# Nanobody recognition of a colicin E3-like ribonuclease domain

The target is a colicin E3-like ribonuclease domain-containing protein from Clostridia, possibly represented here by a single domain.

Target sequence: MRLKIRRNKHLIPYSPPSFLEDCFILSKRIEGKKTWKSRDGKRLYQWDSQHGDVEIYSAKNGVHLGSADKITGRTIKPAVKGRKLSDV

Starting nanobody, numbered sequentially along the chain: QVKLQESGGGLVQPGESLTLSCAVSVRDGVPGQMGWYRQAPGKQREMVASINRRGRTLYLDSVKGRFTVSRDNTKNTVKLQMNSLKPEDTAIYYCNAHVMYEGDFEFYWGQGTQVTVSS

Predicted complex (target, then binder):
């Protein structure tokens, strides 16, 4: 199915199935985005609509820890130096 | 329209137990994650316990082993069993529910129920 062209890029919406279904959704948005917390409470996740994967951040300080596969939750991309969520 | 009706708060002695209950009424949308937050005077509201649609639970560290959250998906009810209560558990407790609508969700809050543990 061809999506209607948007200015500059095409986005991949989040959809199940995903390891995020076992996680916990925060009752606030961080940097305007829906955010999940891991089962052990140590990680935050946000959907990356540009690449169709899940960004991983530390729940303690918001530091980027890499990207996870949507289905399995395994890390598939390394941390990007200097990338961080504020207001965690 | 979404309505959250809390019950079960009260005044208790240290070491006693209370059960909070919240009935979640939904006209449209699908109930998802539910849980309990609390707010003590002069403090920010904090997550106490959450339970998702698959039954996974997450607890505030200071209540682990004492509090148990559960849900009844047939009645859309979430409960919080609070055992071994301490004066530091004194707060207004709020039911929280996420209701999913076509591709997104909204959060809803109850009006709160007071829990007071005498010091």
């Amino acid at each position: 199915m061809r999506l209607k062209i948007r200015r500059n890029k095409h986005l991949i919406p989040y959809s199940p199935p995903s390891f995020l279904e076992d996680c916990f959704i925060l009752s606030k948005r961080i940097e305007g985005k829906k955010t999940w917390k891991s089962r052990d409470g140590k990680r935050l996740y946000q959907w990356d609509s540009q690449h169709g994967d899940v960004e991983i951040y530390s729940a303690k300080n918001g530091v980027h820890l890499g990207s996870a596969d949507k289905i399995t939750g395994r890390t598939i991309k390394p941390a990007v130096k200097g990338r961080k969520l504020s207001d965690v | 329209q979404v309505k959250l009706q809390e019950s079960g708060g009260g005044l208790v002695q240290p070491g006693e137990s209370l059960t909070l209950s919240c009935a979640v009424s939904v006209r449209d949308g699908v109930p998802g994650q539910m849980g309990w937050y609390r707010q003590a005077p002069g403090k920010q509201r904090e997550m106490v316990a959450s339970i998702n649609r698959r039954g996974r639970t997450l607890y505030l560290d200071s209540v682990k082993g004492r509090f148990t959250v559960s849900r009844d998906n047939t009645k859309n009810t979430v409960k919080l069993q609070m055992n071994s209560l301490k004066p530091e558990d004194t707060a207004i407790y709020y039911c929280n529910a996420h209701v999913m609508y076509e591709g997104d969700f909204e959060f809803y809050w109850g009006q709160g129920t007071q829990v007071t543990v005498s010091s």

However plausible they appear, all structures and binding effects described here were computed, not measured.

Candidate 1. The mutation Asn96Ala removed a CDR3 amide that hydrogen-bonded to target Ser27. It was predicted to be neutral, and the starting nanobody remained the working design. Ala96 made no stable contact, and binder Tyr37 and His98 also lost their hydrogen bonds to Ser27, suggesting that this polar network contributed little.

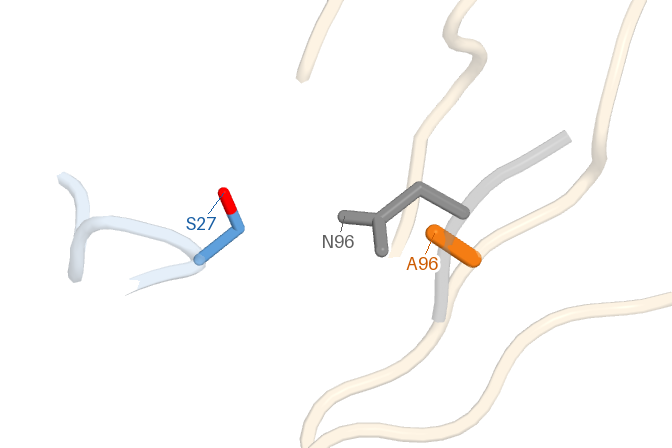
Asn96Ala beside target Ser27, with the old side chain in gray, the new one in orange and target residues in blue. Each close-up shows one of several predicted models, with close polar atoms joined by dashes; the discussion ignores those that don't recur across predictions.

Candidate 2. Leu58Met in CDR2 was combined with Phe107Trp in CDR3. The leucine had rested against target Phe24 and Lys37, the phenylalanine against target Ser27 and Lys28. Predicted affinity rose sharply, and this became the working design. Met58 kept both contacts and added target Arg39, while Trp107 lay along target Ile25, Leu26 and Ser27 and hydrogen-bonded to the Leu26 backbone. Binder Asn96 and His98 lost their bonds to Ser27, and Phe105 left Ile25. Methionine's flexible reach and the larger, hydrogen-bonding indole could each have helped.

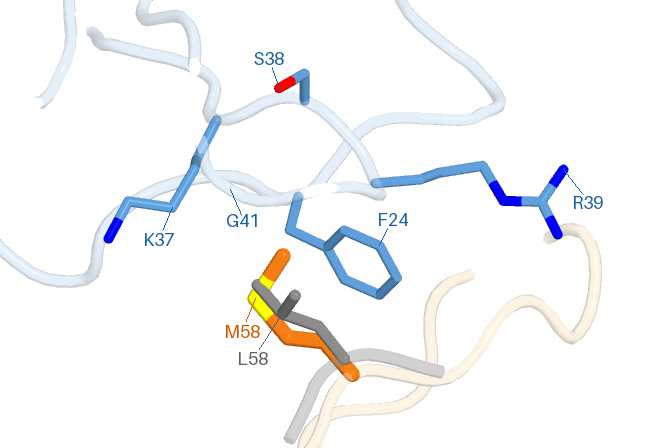
Leu58Met near target Phe24, Lys37 and Arg39.

Candidate 3. Asn52Gln lengthened a CDR2 residue that touched target Phe24 and hydrogen-bonded to the backbone of target Glu21 and Cys23. The candidate ranked lower and was set aside. Gln52 preserved these interactions, but binder Arg54 no longer packed against Glu21, nor His98 against target Ile25. Accommodating the extra methylene may have disturbed the fit elsewhere.

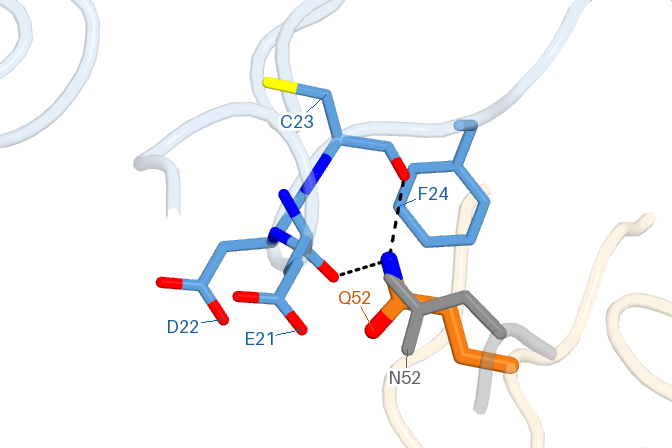
Asn52Gln beside target residues Glu21 to Phe24.

Candidate 4. Met58Leu restored the original residue where methionine contacted target Phe24, Lys37 and Arg39, and Asp104Gln removed a CDR3 charge that had no stable partner on the target. The pair was predicted to be severely damaging and was rejected. No reliable binding arrangement emerged, so contacts could not explain the loss. Methionine may have mattered, but the Asp104 mutation could also have been responsible.

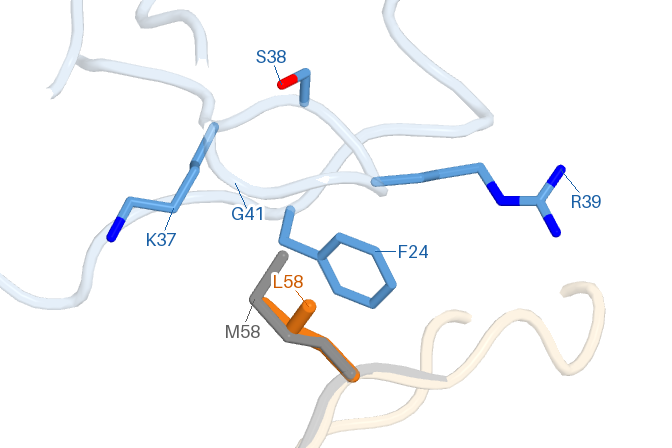
Met58Leu overlaid on the working design's pose, near target Phe24, Lys37 and Arg39.

Candidate 5. Trp107Leu removed the indole that covered target Ile25 to Ser27 and bonded to the Leu26 backbone. The mutation was predicted to be tolerated, though without a gain, so tryptophan stayed. Leu107 touched only Ser27. Meanwhile, binder Asp104 formed a salt bridge with target Lys34, Phe105 regained Ile25, and Asn52 bonded to the backbone of target Asp22. These contacts may have compensated; the indole appeared dispensable in this background.

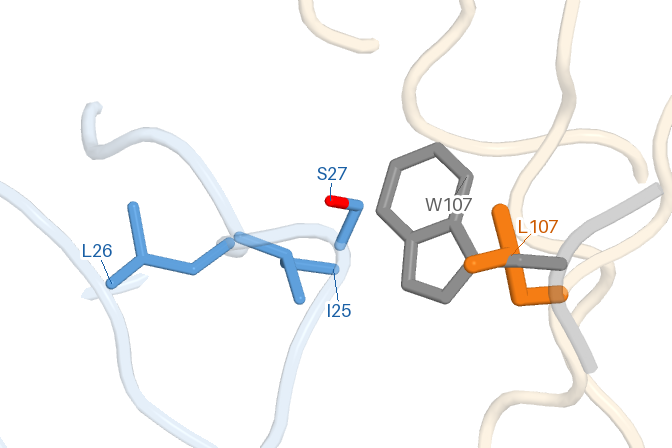
Trp107Leu beside target Ile25, Leu26 and Ser27.

Candidate 6. Arg56Tyr replaced a CDR2 arginine that packed against target Asp22, Phe24 and Arg39, forming a salt bridge with Asp22 but lying close to the like charge of Arg39. Predicted affinity increased, and the mutation joined the working design. Tyr56 contacted the same three residues, and binder Asn52 gained a hydrogen bond to the Asp22 backbone. Relief of repulsion, with a flat ring to maintain packing, probably outweighed the lost salt bridge.

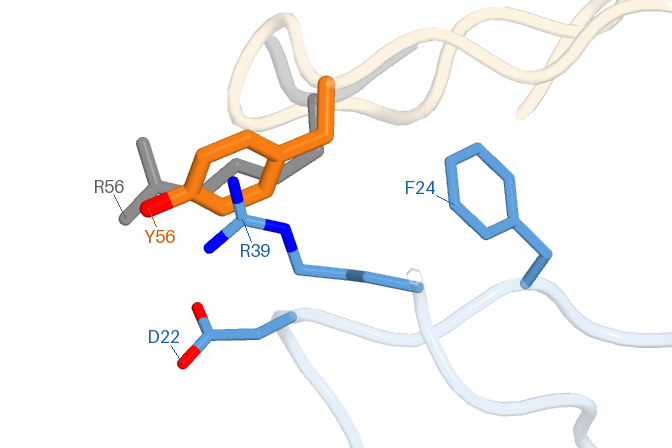
Arg56Tyr among target Asp22, Phe24 and Arg39.

Candidate 7. Asn52Phe and Arg54Phe made two CDR2 positions aromatic. Asn52 had touched target Phe24 and bonded to the backbone of target Asp22 and Cys23, while Arg54 had formed salt bridges with target Glu21 and Asp22. Predicted affinity fell steeply, and neither mutation was kept. The complex could not be modelled with confidence. Phenyl rings can supply neither these hydrogen bonds nor a positive charge, a likely reason, although the two effects were not separated.

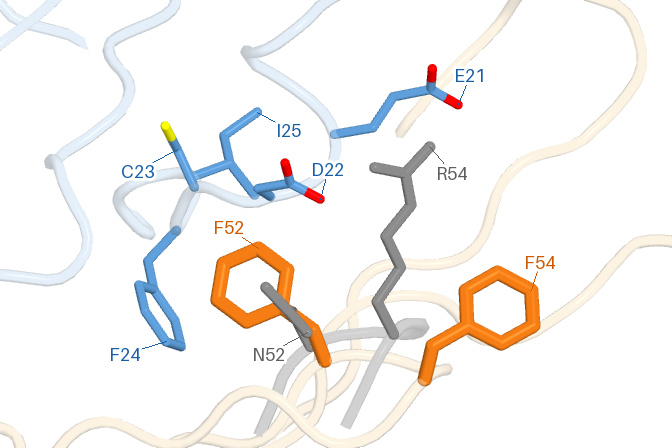
Asn52Phe and Arg54Phe overlaid on the working design's pose, near target Glu21 to Ile25.

Candidate 8. Phe105Glu put an acid in place of a CDR3 ring that by now only grazed target Lys34. The change was predicted to be beneficial and was carried forward. Glu105 packed against Lys34 and formed a salt bridge with it. An underused hydrophobic group had apparently given way to one that complemented the neighbouring charge.

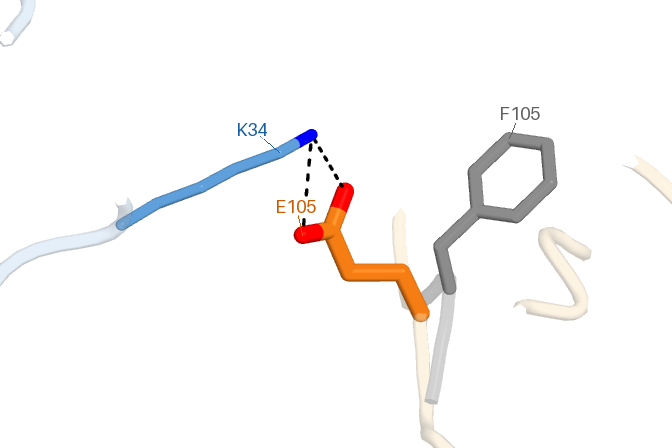
Phe105Glu beside target Lys34.

Candidate 9. Arg54His shortened the CDR2 side chain that packed against target Glu21 and Asp22 and paired with both carboxylates. Predicted affinity decreased, so arginine was retained. His54 made only marginal contact with either acid. Being shorter and mostly uncharged at neutral pH, histidine probably could not stand in for the guanidinium group.

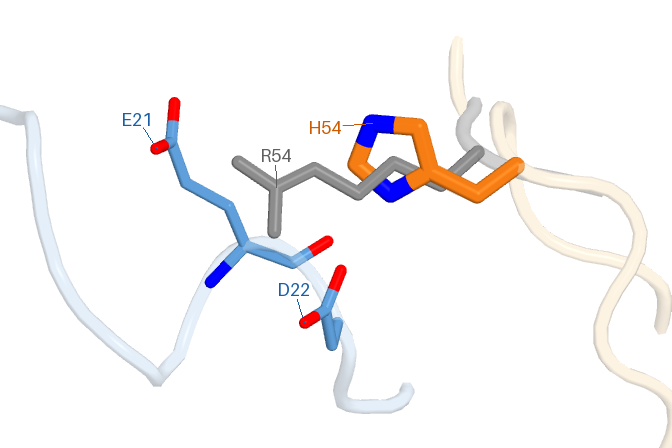
Arg54His beside target Glu21 and Asp22.

Candidate 10. Met58Trp and His98Trp enlarged the CDR2 methionine lying against target Phe24, Lys37 and Arg39 and the CDR3 histidine lying against target Ile25. The candidate ranked far lower and was discarded. Trp58 retained only Phe24. Trp98 touched Ile25 and target Lys34, while binder Glu105 lost its packing on Lys34 and Tyr37 its hydrogen bond to target Ser27. Either rigid indole may have been too bulky for its site.

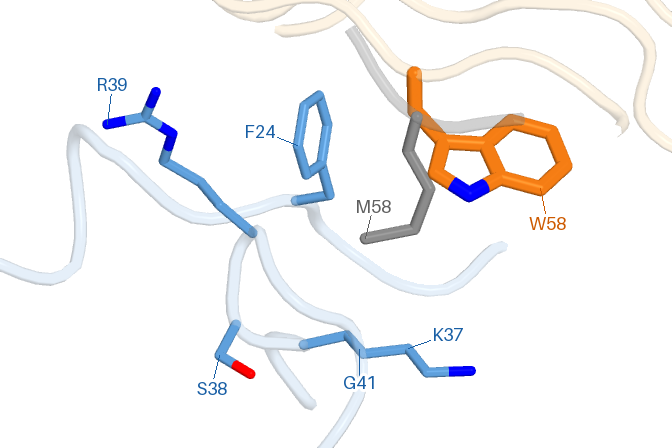
Met58Trp near target Phe24, Lys37 and Arg39.

Candidate 11. Two CDR2 mutations, Ser50Tyr and Tyr56Ala, were made together. Ser50 had touched target Phe24, and Tyr56 had spanned target Asp22, Phe24 and Arg39. The combination was predicted to be strongly deleterious, leaving the working design unchanged. Both new residues contacted Phe24 alone. Truncation at 56 gave up two partners and the ring at 50 recruited none, so lost packing, crowding or both may have been at fault.

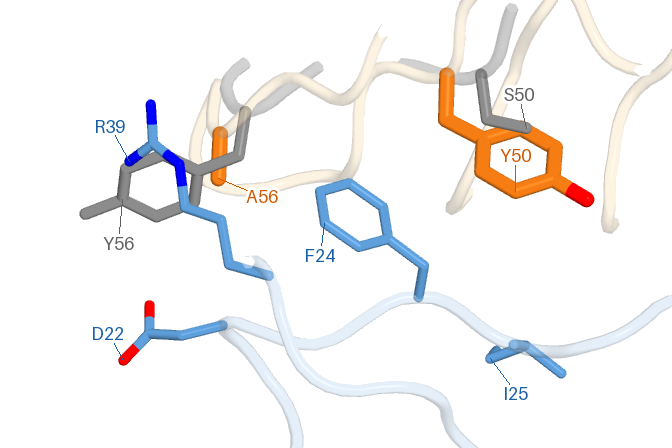
Ser50Tyr and Tyr56Ala near target Asp22, Phe24, Ile25 and Arg39.

Candidate 12. Arg54Leu exchanged the binder's cationic partner of target Glu21 and Asp22 for an aliphatic residue. Predicted affinity fell, and the mutation was dropped. Leu54 packed against Asp22 only, while binder Tyr56 left Asp22 and hydrogen-bonded to target Arg39. As with histidine, the loss of both salt bridges was the likely cause.

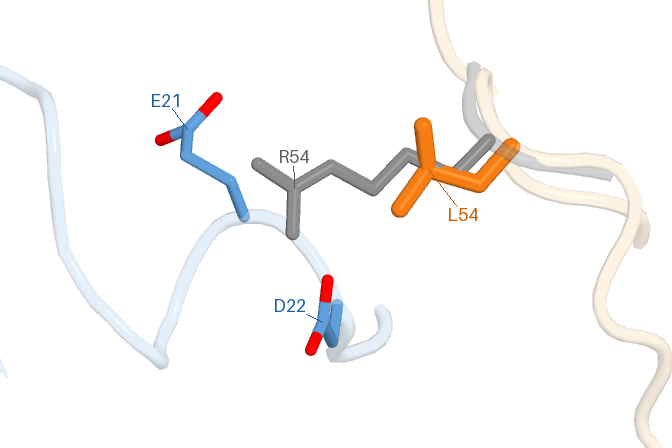
Arg54Leu beside target Glu21 and Asp22.

Candidate 13. Tyr101Glu, at a CDR3 position without stable target contact, accompanied Trp107Leu, which again removed the indole from target Ile25, Leu26 and Ser27. This candidate ranked lower and was not adopted. Glu101 found no partner and Leu107 reached only Ser27. Binder Tyr37 gained packing on Ser27, but Glu105 lost its packing on target Lys34. Since Trp107Leu had been neutral alone, either Glu101 carried a cost or the indole mattered more in the newer background.

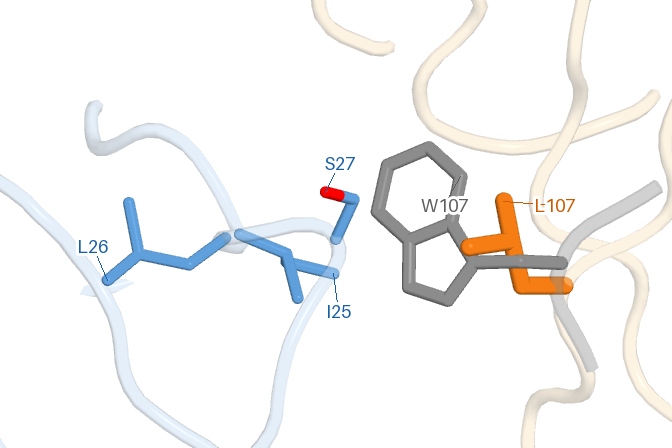
Trp107Leu near target Ile25, Leu26 and Ser27.

Candidate 14. Asn96Phe and Tyr101His altered two CDR3 residues, the first just brushing target Ser27 and the second lacking a stable contact. Together they were predicted to be damaging, and both were declined. Neither new side chain engaged the target steadily, so the contacts offered no explanation. An indirect effect on loop shape was possible.

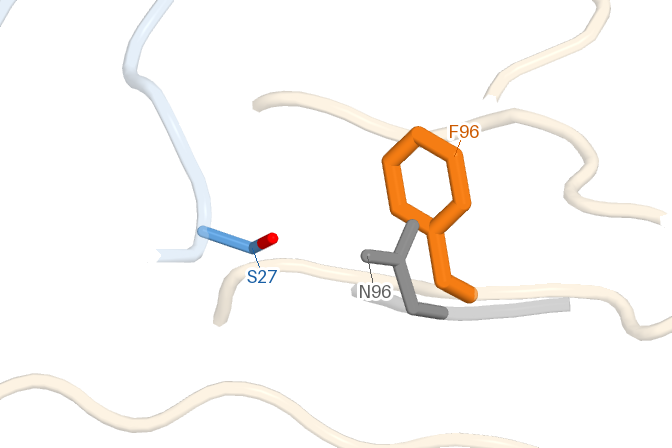
Asn96Phe near target Ser27.

Candidate 15. Thr57Val swapped a hydroxyl for a methyl group in a CDR2 residue at the fringe of target Phe24. Predicted affinity was essentially unchanged, and threonine stayed. Val57 was just as peripheral, suggesting that added hydrophobicity had little to act on here.

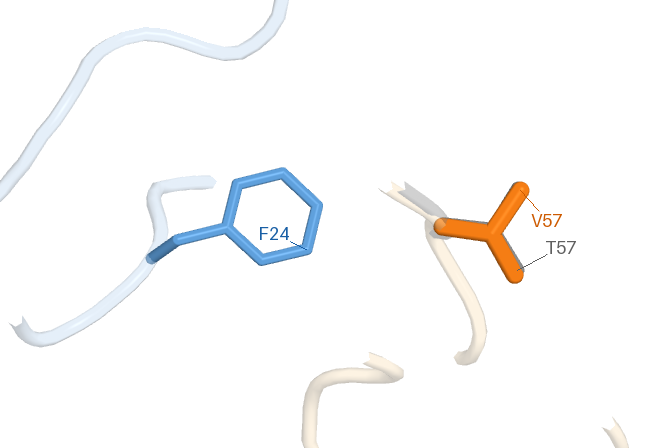
Thr57Val near target Phe24.

Candidate 16. Tyr56Phe removed the hydroxyl from the CDR2 ring contacting target Asp22, Phe24 and Arg39, while Thr57Arg placed a charge at the adjacent position, which scarcely met Phe24. The pair was predicted to be neutral and did not replace the working design. Phe56 kept all three contacts, and Arg57 remained marginal. Unless the two effects cancelled, the ring mattered more than its hydroxyl.

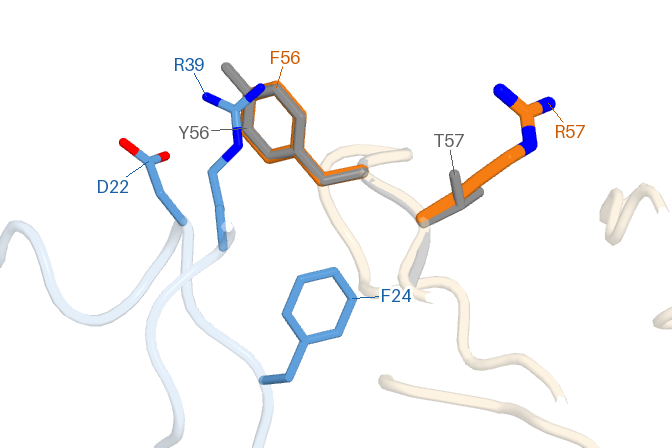
Tyr56Phe and Thr57Arg near target Asp22, Phe24 and Arg39.

The best design overall was candidate 8, carrying Arg56Tyr, Leu58Met, Phe105Glu and Phe107Trp. It ranked far higher than the starting nanobody, and its interface was modelled with confidence.

Final sequence: QVKLQESGGGLVQPGESLTLSCAVSVRDGVPGQMGWYRQAPGKQREMVASINRRGYTMYLDSVKGRFTVSRDNTKNTVKLQMNSLKPEDTAIYYCNAHVMYEGDEEWYWGQGTQVTVSS

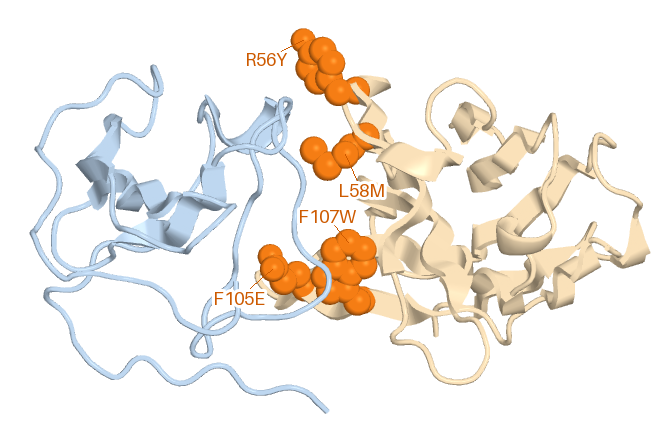
The final complex, with the target in pale blue, the binder in pale orange and side chains that differ from the start as orange spheres.

The predictions favor a binder that surrounds target Phe24 and complements the charges nearby. In CDR2, this means a compact Asn52 against the target backbone, Arg54 paired with target Glu21 and Asp22, an uncharged aromatic at 56 beside target Arg39, and probably a flexible Met58 reaching target Lys37 and Arg39. In CDR3, they favor Glu105 opposite target Lys34. Trp107 covers target Ile25 to Ser27, although its individual benefit is uncertain. Binder Gln33, never varied, contacts target Phe24 and Ile25, and framework Tyr37 and Trp109 meet Ser27. Position 57 and the Asn96 hydrogen bond appear to matter little.

The predictions disfavor lengthening residue 52, removing the charge at 54, or keeping arginine at 56. They also suggest caution with bulky aromatics at 50, 52, 58, 96 and 98, alanine at 56, and mutations at 101 or 104, though each of these was tested only alongside another change.